The nanobody covers a surface of a PilZ domain-containing protein from Pseudobdellovibrionaceae that is built mostly from β-strands, with loops at its margins. Aromatic and aliphatic side chains are mixed there with glycines, serines and basic residues. All structures and changes in binding described here come from computation, not experiment.

Target sequence: MAAQPQRPASVRRRFPRRIFRRGIGVLSAGKYFIATGCEIGEGGVSFTTDTSIRIGGLVVLSFQIPDGQFISVRAEVRNEAKNNEGHLNYGTAFETVSFERKREIRNFVTNRPESEI

Starting nanobody: QVQLQESGGGLVQPGGSLRLSCAASGDFSSMKIVGWYRQAPGHQRELVAVKPSFGIAIYTESVKGRFTISRDNARKMVYLQMNSLKPEDTAVYYCNANPGKGVIDPNSPFNYWGQGTQVTVSS

This is the structural model for those sequences.
Amino acid sequence: MAAQPQRPASVRRRFPRRIFRRGIGVLSAGKYFIATGCEIGEGGVSFTTDTSIRIGGLVVLSFQIPDGQFISVRAEVRNEAKNNEGHLNYGTAFETVSFERKREIRNFVTNRPESEI
Amino acid sequence: QVQLQESGGGLVQPGGSLRLSCAASGDFSSMKIVGWYRQAPGHQRELVAVKPSFGIAIYTESVKGRFTISRDNARKMVYLQMNSLKPEDTAVYYCNANPGKGVIDPNSPFNYWGQGTQVTVSS
Repeated sequence: MAAQPQRPASVRRRFPRRIFRRGIGVLSAGKYFIATGCEIGEGGVSFTTDTSIRIGGLVVLSFQIPDGQFISVRAEVRNEAKNNEGHLNYGTAFETVSFERKREIRNFVTNRPESEI
Repeated sequence: QVQLQESGGGLVQPGGSLRLSCAASGDFSSMKIVGWYRQAPGHQRELVAVKPSFGIAIYTESVKGRFTISRDNARKMVYLQMNSLKPEDTAVYYCNANPGKGVIDPNSPFNYWGQGTQVTVSS
């Protein structure tokens, strides 16, 4: 029943990620909309939206870690892709995050239940 | 389908405080986002604060730490507490409501606006 974690030696990333399917408030160029989260890690979050955002632009993101505190953070838009459903997917990198907020995100990511694996 | 009416504007000295109120009629409960915009003479209408029902408010940089948006669903009210007012805050302030669709922007669909209330900060 219990399985020990195994990590391939070839896995290399800046930060681990976890599924994050919560609403994200996005303030971009003075305009506000709600996007749907995809994945979150200590260094950033991705989300889907029908609103075009400039790659390289700065946005303010607002979201809540489940059972956690609300987080507001500046992020840089790093990439864009169209998903299988035709919606825009954006990856972002957090600009500056307080130690406490970064720790909350890390704890959420590292406490991923097996059902999400 | 909501109608919005602002009140509480007026003349105040720098460093003073005002509380703006926005009374809603109609289907306020379906509005997932509330906000405040302002427009000074010769400028475009700009976002001041926005608050989704499921999250914390976002403020334009120039008002962070001084302004607080709040919402009272039972009374169908939106408020903007404005502290440490500066002459640069002089503008007509507009209440906004949105059902969570599209972009919150003066020219975009799905947005409901009030008629505005004047705030004047003068030494």

Numbering runs sequentially along each chain, not by an antibody scheme. Substitutions are always in the binder, and each design is built on and compared with the reference, the best design so far.

## Design 1

If Pro52Phe and Ile104Val are tested together, they are expected to come out far behind the reference, here the starting nanobody. The original residues, in CDR2 and CDR3 respectively, both lie against the target's Tyr32, and Ile104 also hydrogen-bonds to it backbone to backbone. The variant has no reliable docked position, perhaps because that shared packing is disturbed.

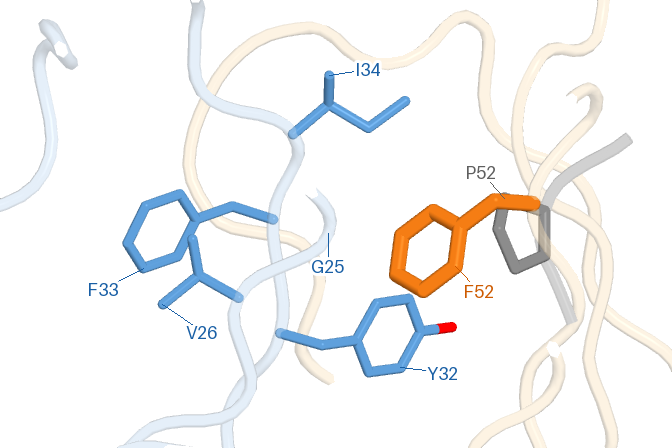
Pro52Phe near the target's Tyr32, Phe33 and Ile34, with the old side chain gray, the new one orange and target residues blue. Only one of the repeated predictions is pictured each time, with dashes for its possible hydrogen bonds; only those that persist from model to model count as bonds in the text.

## Design 2

Assuming the binder acquires Gly55Asp and Val103Trp, the complex is predicted to be much less stable. Gly55 in CDR2 only grazes the target's Phe70, while Val103 in CDR3 rests on the target's Lys31 and Thr51. No convincing complex forms. A charge near an aromatic ring or the bulk of tryptophan could be responsible.

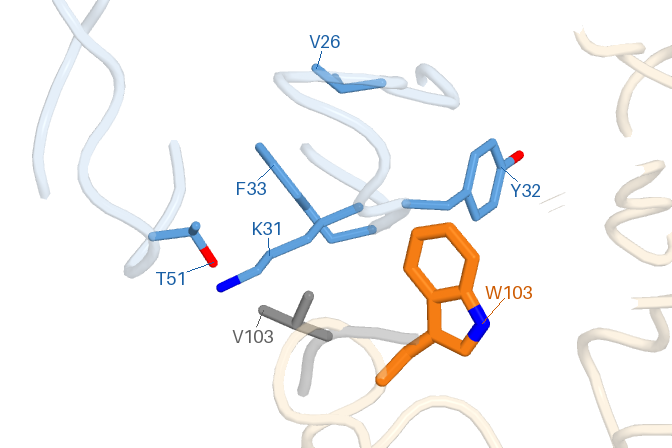
Val103Trp, overlaid on the reference pose, with the target's Lys31, Tyr32 and Thr51.

## Design 3

Engineered into the reference, Gly55Thr and Ile56Ala tighten predicted binding. Where glycine offered almost nothing, Thr55 packs against the target's Ser62 and Phe63 and hydrogen-bonds to the Phe63 backbone. Ala56 gives up isoleucine's contact with the target's Ser72, keeps Phe70, and gains a hydrogen bond from its own backbone to Ser62. The pair plausibly lets CDR2 settle against this strand, and the design becomes the reference.

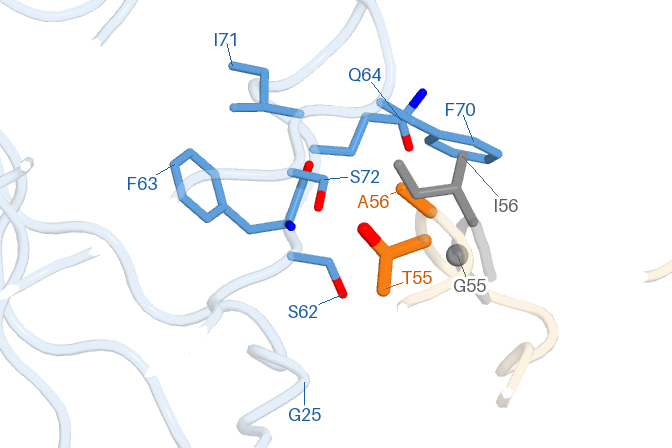
Gly55Thr and Ile56Ala beside the target's Ser62, Phe63, Phe70 and Ser72.

## Design 4

Checked in silico, Ile33Asn with Phe54Trp looks like a major downgrade. In the reference, Ile33 of CDR1 touches the target's Tyr32 and Ile34, and Phe54 of CDR2 covers Gly23 and Ile34. The variant cannot be placed with confidence. A polar amide may suit this nonpolar patch poorly, or the larger ring may not fit.

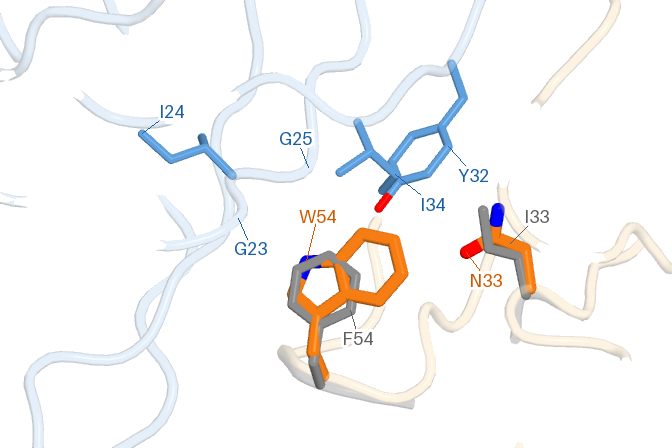
Ile33Asn and Phe54Trp, overlaid on the reference pose, with the target's Gly23, Tyr32 and Ile34.

## Design 5

In simulations of the complex, the Lys51Val and Asn111Gly variant is predicted to bind about as favorably as the reference. Lys51 in CDR2 merely brushes the target's Phe70, and neither Val51 nor either residue at CDR3 position 111 makes lasting contact. The binder's Val103 and Asp105 pick up some packing, without evident benefit. The reference is unchanged.

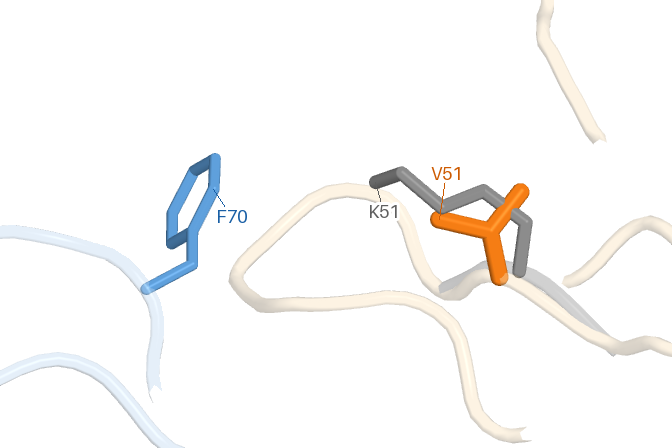
Lys51Val and the target's Phe70.

## Design 6

With Thr55Leu and Ala56Leu, predicted binding stays roughly where it is. Leu55 still touches the target's Phe63 but loses threonine's hydrogen bond and its contact with Ser62. Leu56 keeps the backbone bond to Ser62 and packs on the target's Phe70 and Ile71. Elsewhere, CDR3 gains packing while the binder's Ile33 and Phe54 lose some. The changes appear to cancel, and the reference stands.

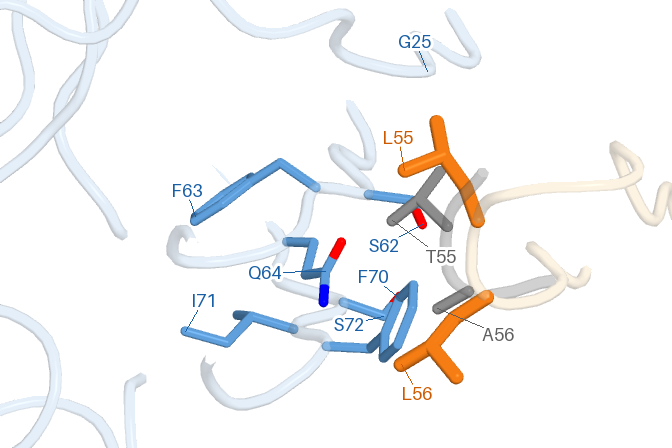
Thr55Leu and Ala56Leu with the target's Ser62, Phe63, Phe70 and Ile71.

## Design 7

A test of Thr55Lys with Ala56Val should, by prediction, put it far behind the reference. The old pair hydrogen-bonds to the target's Phe63 and Ser62, whereas the new pair yields no dependable binding geometry. Since leucines were tolerated here, size alone is an unlikely cause; lysine's charge or valine's branching near the backbone may matter more.

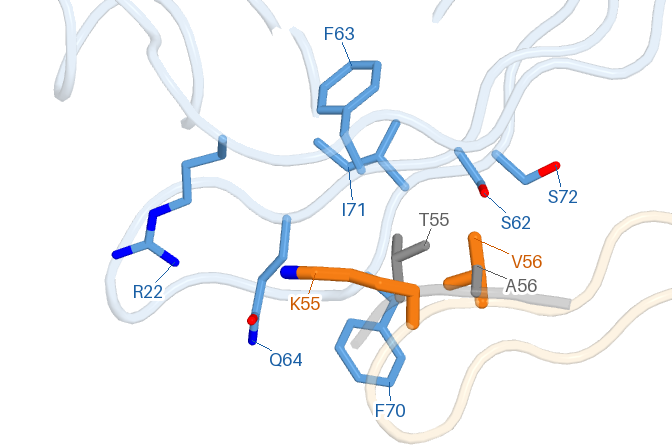
Thr55Lys and Ala56Val, overlaid on the reference pose, with the target's Ser62, Phe63 and Phe70.

## Design 8

Once the binder acquires Lys51Val and Ile58Ala, the modelled complex is more stable. Ile58 in CDR2 spans the target's Leu27, Tyr32, Val60 and Ser62, while Ala58 touches only Leu27. Val51 again makes no lasting contact, and the binder's Val103 gains packing on the target's Thr51.

Lys51Val was part of a neutral pair in design 5, which suggests that the alanine matters more, although it is never tried alone. Lost contacts do not explain a gain, but relief of crowding might. Both substitutions enter the reference.

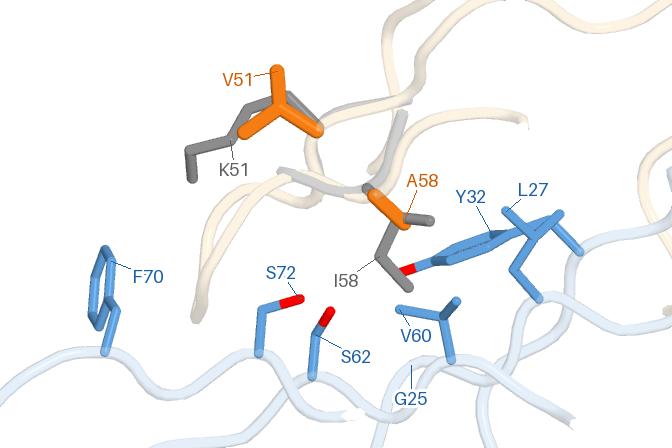
Ile58Ala and Lys51Val with the target's Leu27, Tyr32, Val60, Ser62 and Phe70.

## Design 9

Introducing Val50Trp and Ile104Met greatly loosens predicted binding. Val50 in CDR2 and Ile104 both press compact, branched side chains against the target's Tyr32. With a large ring and a flexible chain in their place, no credible pose emerges, which suggests a close fit around the tyrosine.

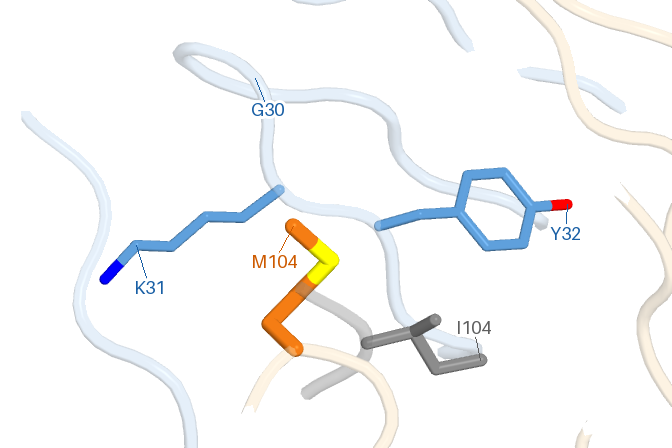
Ile104Met, overlaid on the reference pose, with the target's Gly30, Lys31 and Tyr32.

## Design 10

Ala56Phe with Asp105Thr looks like a large downgrade in silico. Phe56 retains the target's Phe70 but loses the Ser72 contact that alanine now makes, along with the backbone bond to Ser62. In CDR3, neutral Thr105 cannot replace aspartate's salt bridge to the target's Lys31. The bridge from the binder's Glu61 to the target's Arg74 also disappears, so the loss of polar anchors is a likely cause.

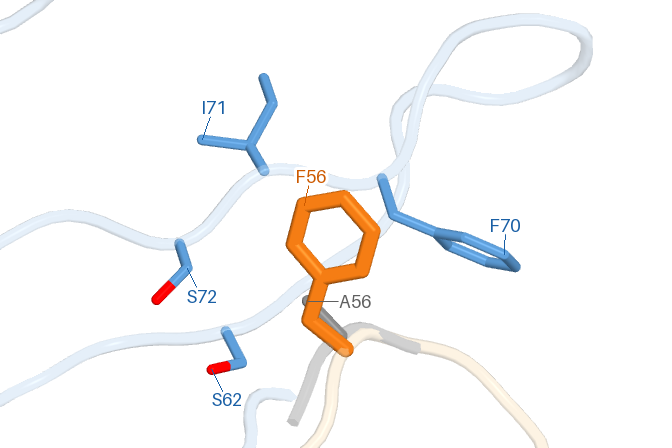
Ala56Phe beside the target's Ser62, Phe70 and Ser72.

## Design 11

In simulations, the Thr55Gly and Ala58Leu variant is expected to bind far less favorably than the reference. Glycine removes the side chain that bonds to the target's Phe63 backbone, and leucine adds bulk where alanine meets Leu27. The variant finds no trustworthy pose. The starting nanobody docks with Gly55 and Ile58, so leucine's shape or the altered surroundings may contribute.

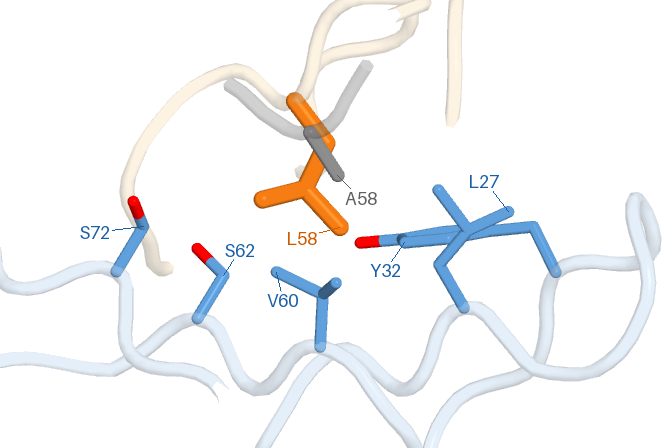
Ala58Leu with the target's Leu27, Tyr32, Val60 and Ser62.

## Design 12

What happens with Tyr59Lys and Gly102Arg is that predicted binding falls sharply. CDR2 position 59 trades a glancing contact with the target's Leu27 for one with Phe70. In CDR3, Arg102 packs on the target's Phe33, which glycine only skimmed. However, the binder's Ala56 loses its bond to Ser62, Ala58 leaves Leu27, and Val103 leaves Lys31. The new residues seem to unseat both loops.

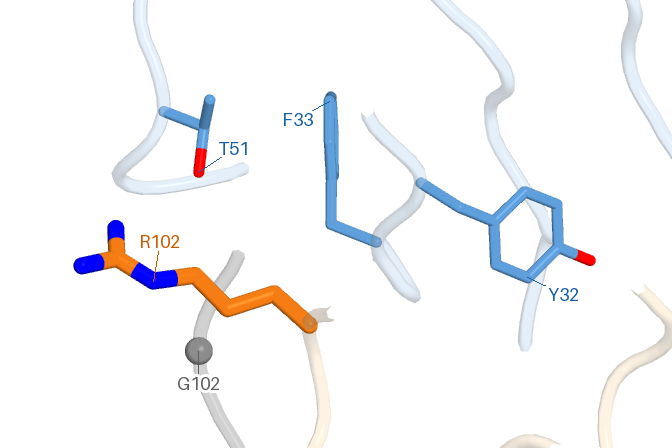
Gly102Arg near the target's Tyr32, Phe33 and Thr51.

## Design 13

If Val50Phe and Asp105Asn are tested, they are expected to trail the reference by a wide margin. Val50 packs on the target's Tyr32 and Asp105 pairs with Lys31, but the variant has no well-defined placement. An aromatic ring may crowd the tyrosine, and asparagine keeps aspartate's shape without the charge needed for a salt bridge.

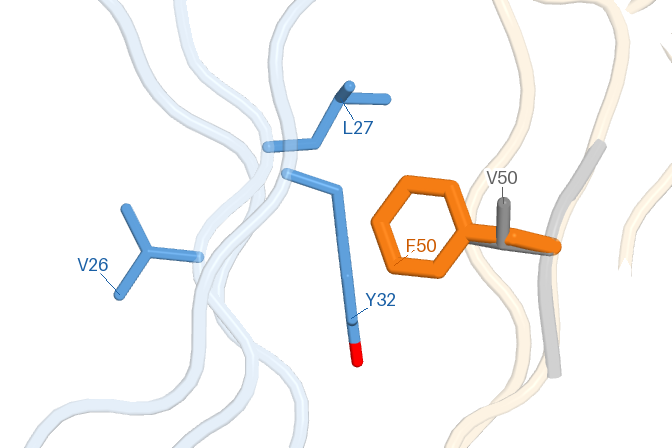
Val50Phe, overlaid on the reference pose, with the target's Leu27 and Tyr32.

## Design 14

Assuming the binder takes on Phe54Met and Val103Leu, the computed complex is far less stable. Phe54 lies over the target's Gly23 and Ile34, and Val103 against Lys31 and Thr51. Both replacements are hydrophobic, yet docking becomes uncertain, so shape probably matters at one or both sites.

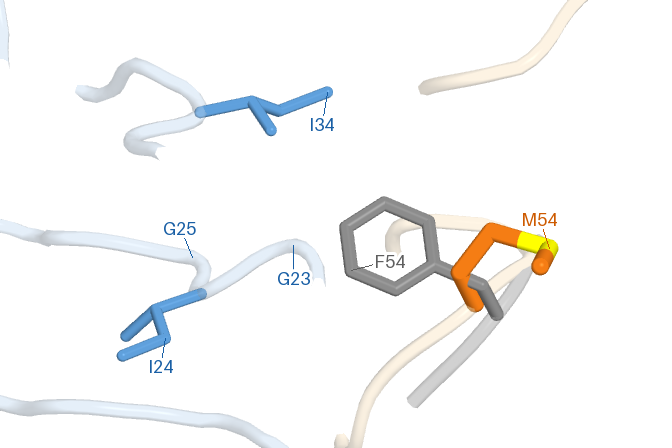
Phe54Met, overlaid on the reference pose, with the target's Gly23, Ile24 and Ile34.

## Design 15

Built into the reference, Phe54Leu and Tyr59Phe are predicted to weaken binding greatly. Leu54 makes no lasting contact where phenylalanine covered the target's Gly23 and Ile34, while position 59 still just grazes Leu27. The binder's Thr55 loses its packing on Phe63, Ala56 loses its bond to Ser62, and Ala58 shifts from Leu27 to Tyr32. A flat ring over the target's glycine may help hold CDR2 in place.

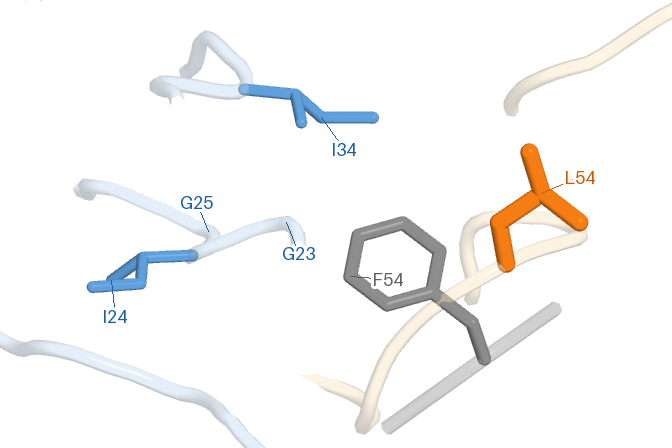
Phe54Leu with the target's Gly23, Ile24 and Ile34.

## Design 16

Checked computationally, Thr55Trp with Ile104Trp looks like a severe downgrade. Thr55 fits against the target's Ser62 and Phe63, and Ile104 against Tyr32, each with a hydrogen bond to the target's backbone. The double tryptophan variant gives no reliable complex, possibly because the rings prevent such a close approach.

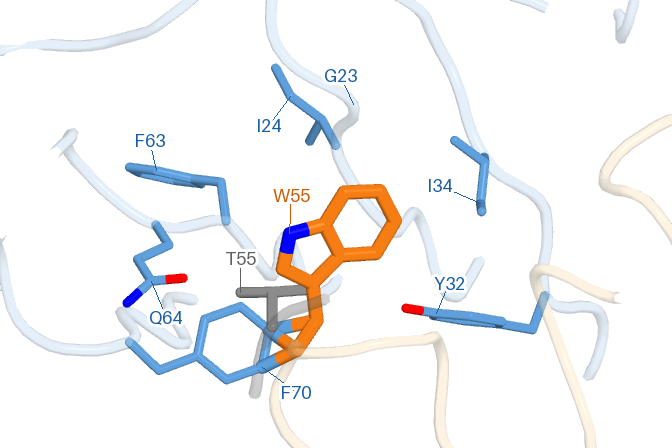
Thr55Trp near the target's Gly23, Phe63 and Phe70.

## Design 17

In simulations, the Ile33Val and Asn111Gly variant is predicted to bind more favorably than the reference. Val33 keeps isoleucine's contacts with the target's Tyr32 and Ile34, position 111 stays off the interface, and the binder's Asp105 adds packing on Lys31. These small changes do not clearly explain the gain. Asn111Gly was in the neutral design 5, hinting that the shorter valine fits better, though glycine could also help CDR3 adjust. Both are carried into the new reference.

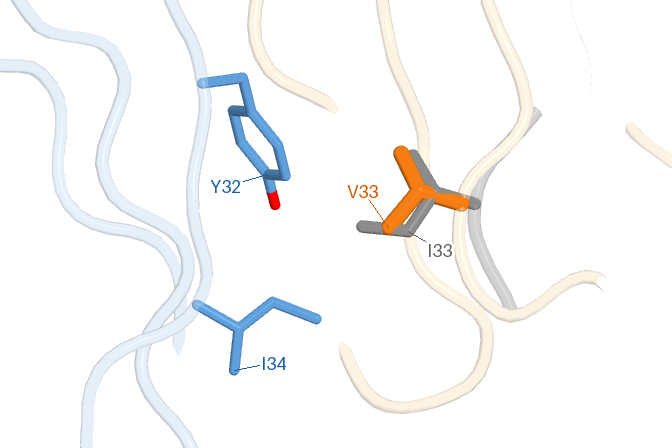
Ile33Val against the target's Tyr32 and Ile34.

## Design 18

With Pro52Leu and Ala58Phe, predicted binding drops steeply. Leu52 adds the target's Ile34 to proline's Tyr32 contact, and Phe58 reaches beyond Leu27 to Gly25, Val26, Val60 and Ser62. The binder's Tyr37 also gains a hydrogen bond to Tyr32. However, its Leu47 leaves Leu27, Phe54 leaves Ile34, and Thr55 leaves Ser62. The added bulk may displace better-fitting neighbors, and losing proline may loosen the loop.

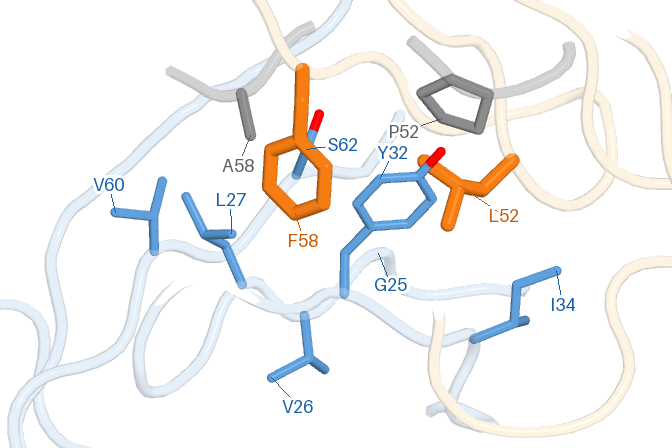
Pro52Leu and Ala58Phe with the target's Gly25, Leu27, Tyr32, Ile34, Val60 and Ser62.

## Design 19

If Thr55Leu and Ile104Val are tested, the prediction places them far behind the reference. Val104 preserves the backbone bond and packing with the target's Tyr32. Leu55 keeps Phe63 but loses the hydrogen bond and Ser62, reaching instead to the target's Gly23 and Ile24. The binder's Phe54 loses those same residues, and Val33 loses Ile34. Leucine may be displacing the phenylalanine, but it was tolerated in design 6, so its partners and the shorter Val104 may also matter.

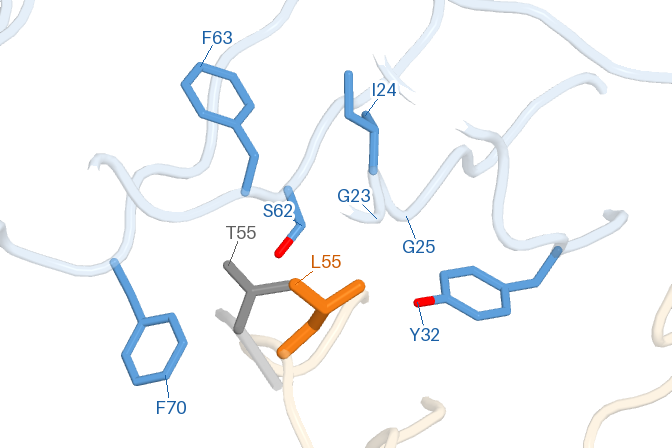
Thr55Leu with the target's Gly23, Ile24, Ser62 and Phe63.

## What the target wants

The best design overall is design 17, which carries Ile33Val, Lys51Val, Gly55Thr, Ile56Ala, Ile58Ala and Asn111Gly. It is predicted to bind far better than the starting nanobody, with a confidently modelled interface.

Final sequence: QVQLQESGGGLVQPGGSLRLSCAASGDFSSMKVVGWYRQAPGHQRELVAVVPSFTAAAYTESVKGRFTISRDNARKMVYLQMNSLKPEDTAVYYCNANPGKGVIDPNSPFGYWGQGTQVTVSS

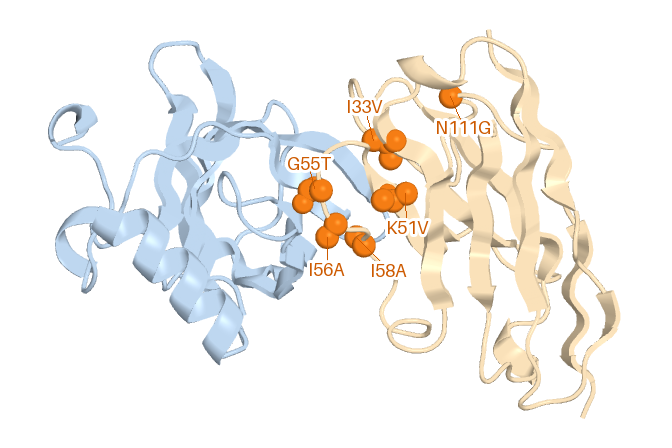
The final complex, with the target pale blue, the binder pale orange and side chains that differ from the start as orange spheres.

The predictions favor compact nonpolar residues around the target's Tyr32, supplied by the binder's Val33, Val50, Pro52 and Ile104, the last also pairing with it through the backbone. They favor phenylalanine at binder position 54, over the target's Gly23, Ile24 and Ile34. Along the target's Ser62 and Phe63, they favor a small hydrogen-bonding threonine at 55 followed by alanine at 56, although a pair of leucines is tolerated in an earlier background. Alanine at 58 and the framework's Leu47 cover the target's Leu27.

Toward the edges, the best model uses the binder's Asp105 and Glu61 for salt bridges to the target's Lys31 and Arg74. Its Val103 rests on the target's Lys31 and Thr51, and its Pro106 on Gly30.

The predictions disfavor designs that put large aromatics at binder positions 50, 52, 55, 56, 58, 103 or 104, replace Phe54, neutralize Asp105, or add charge at 55, 59 or 102. Because substitutions come in pairs, each of these warnings is tentative for any single position. Overall, the models favor a close fit that preserves the hydrogen bonds and salt bridges over extra bulk that simply touches more of the target.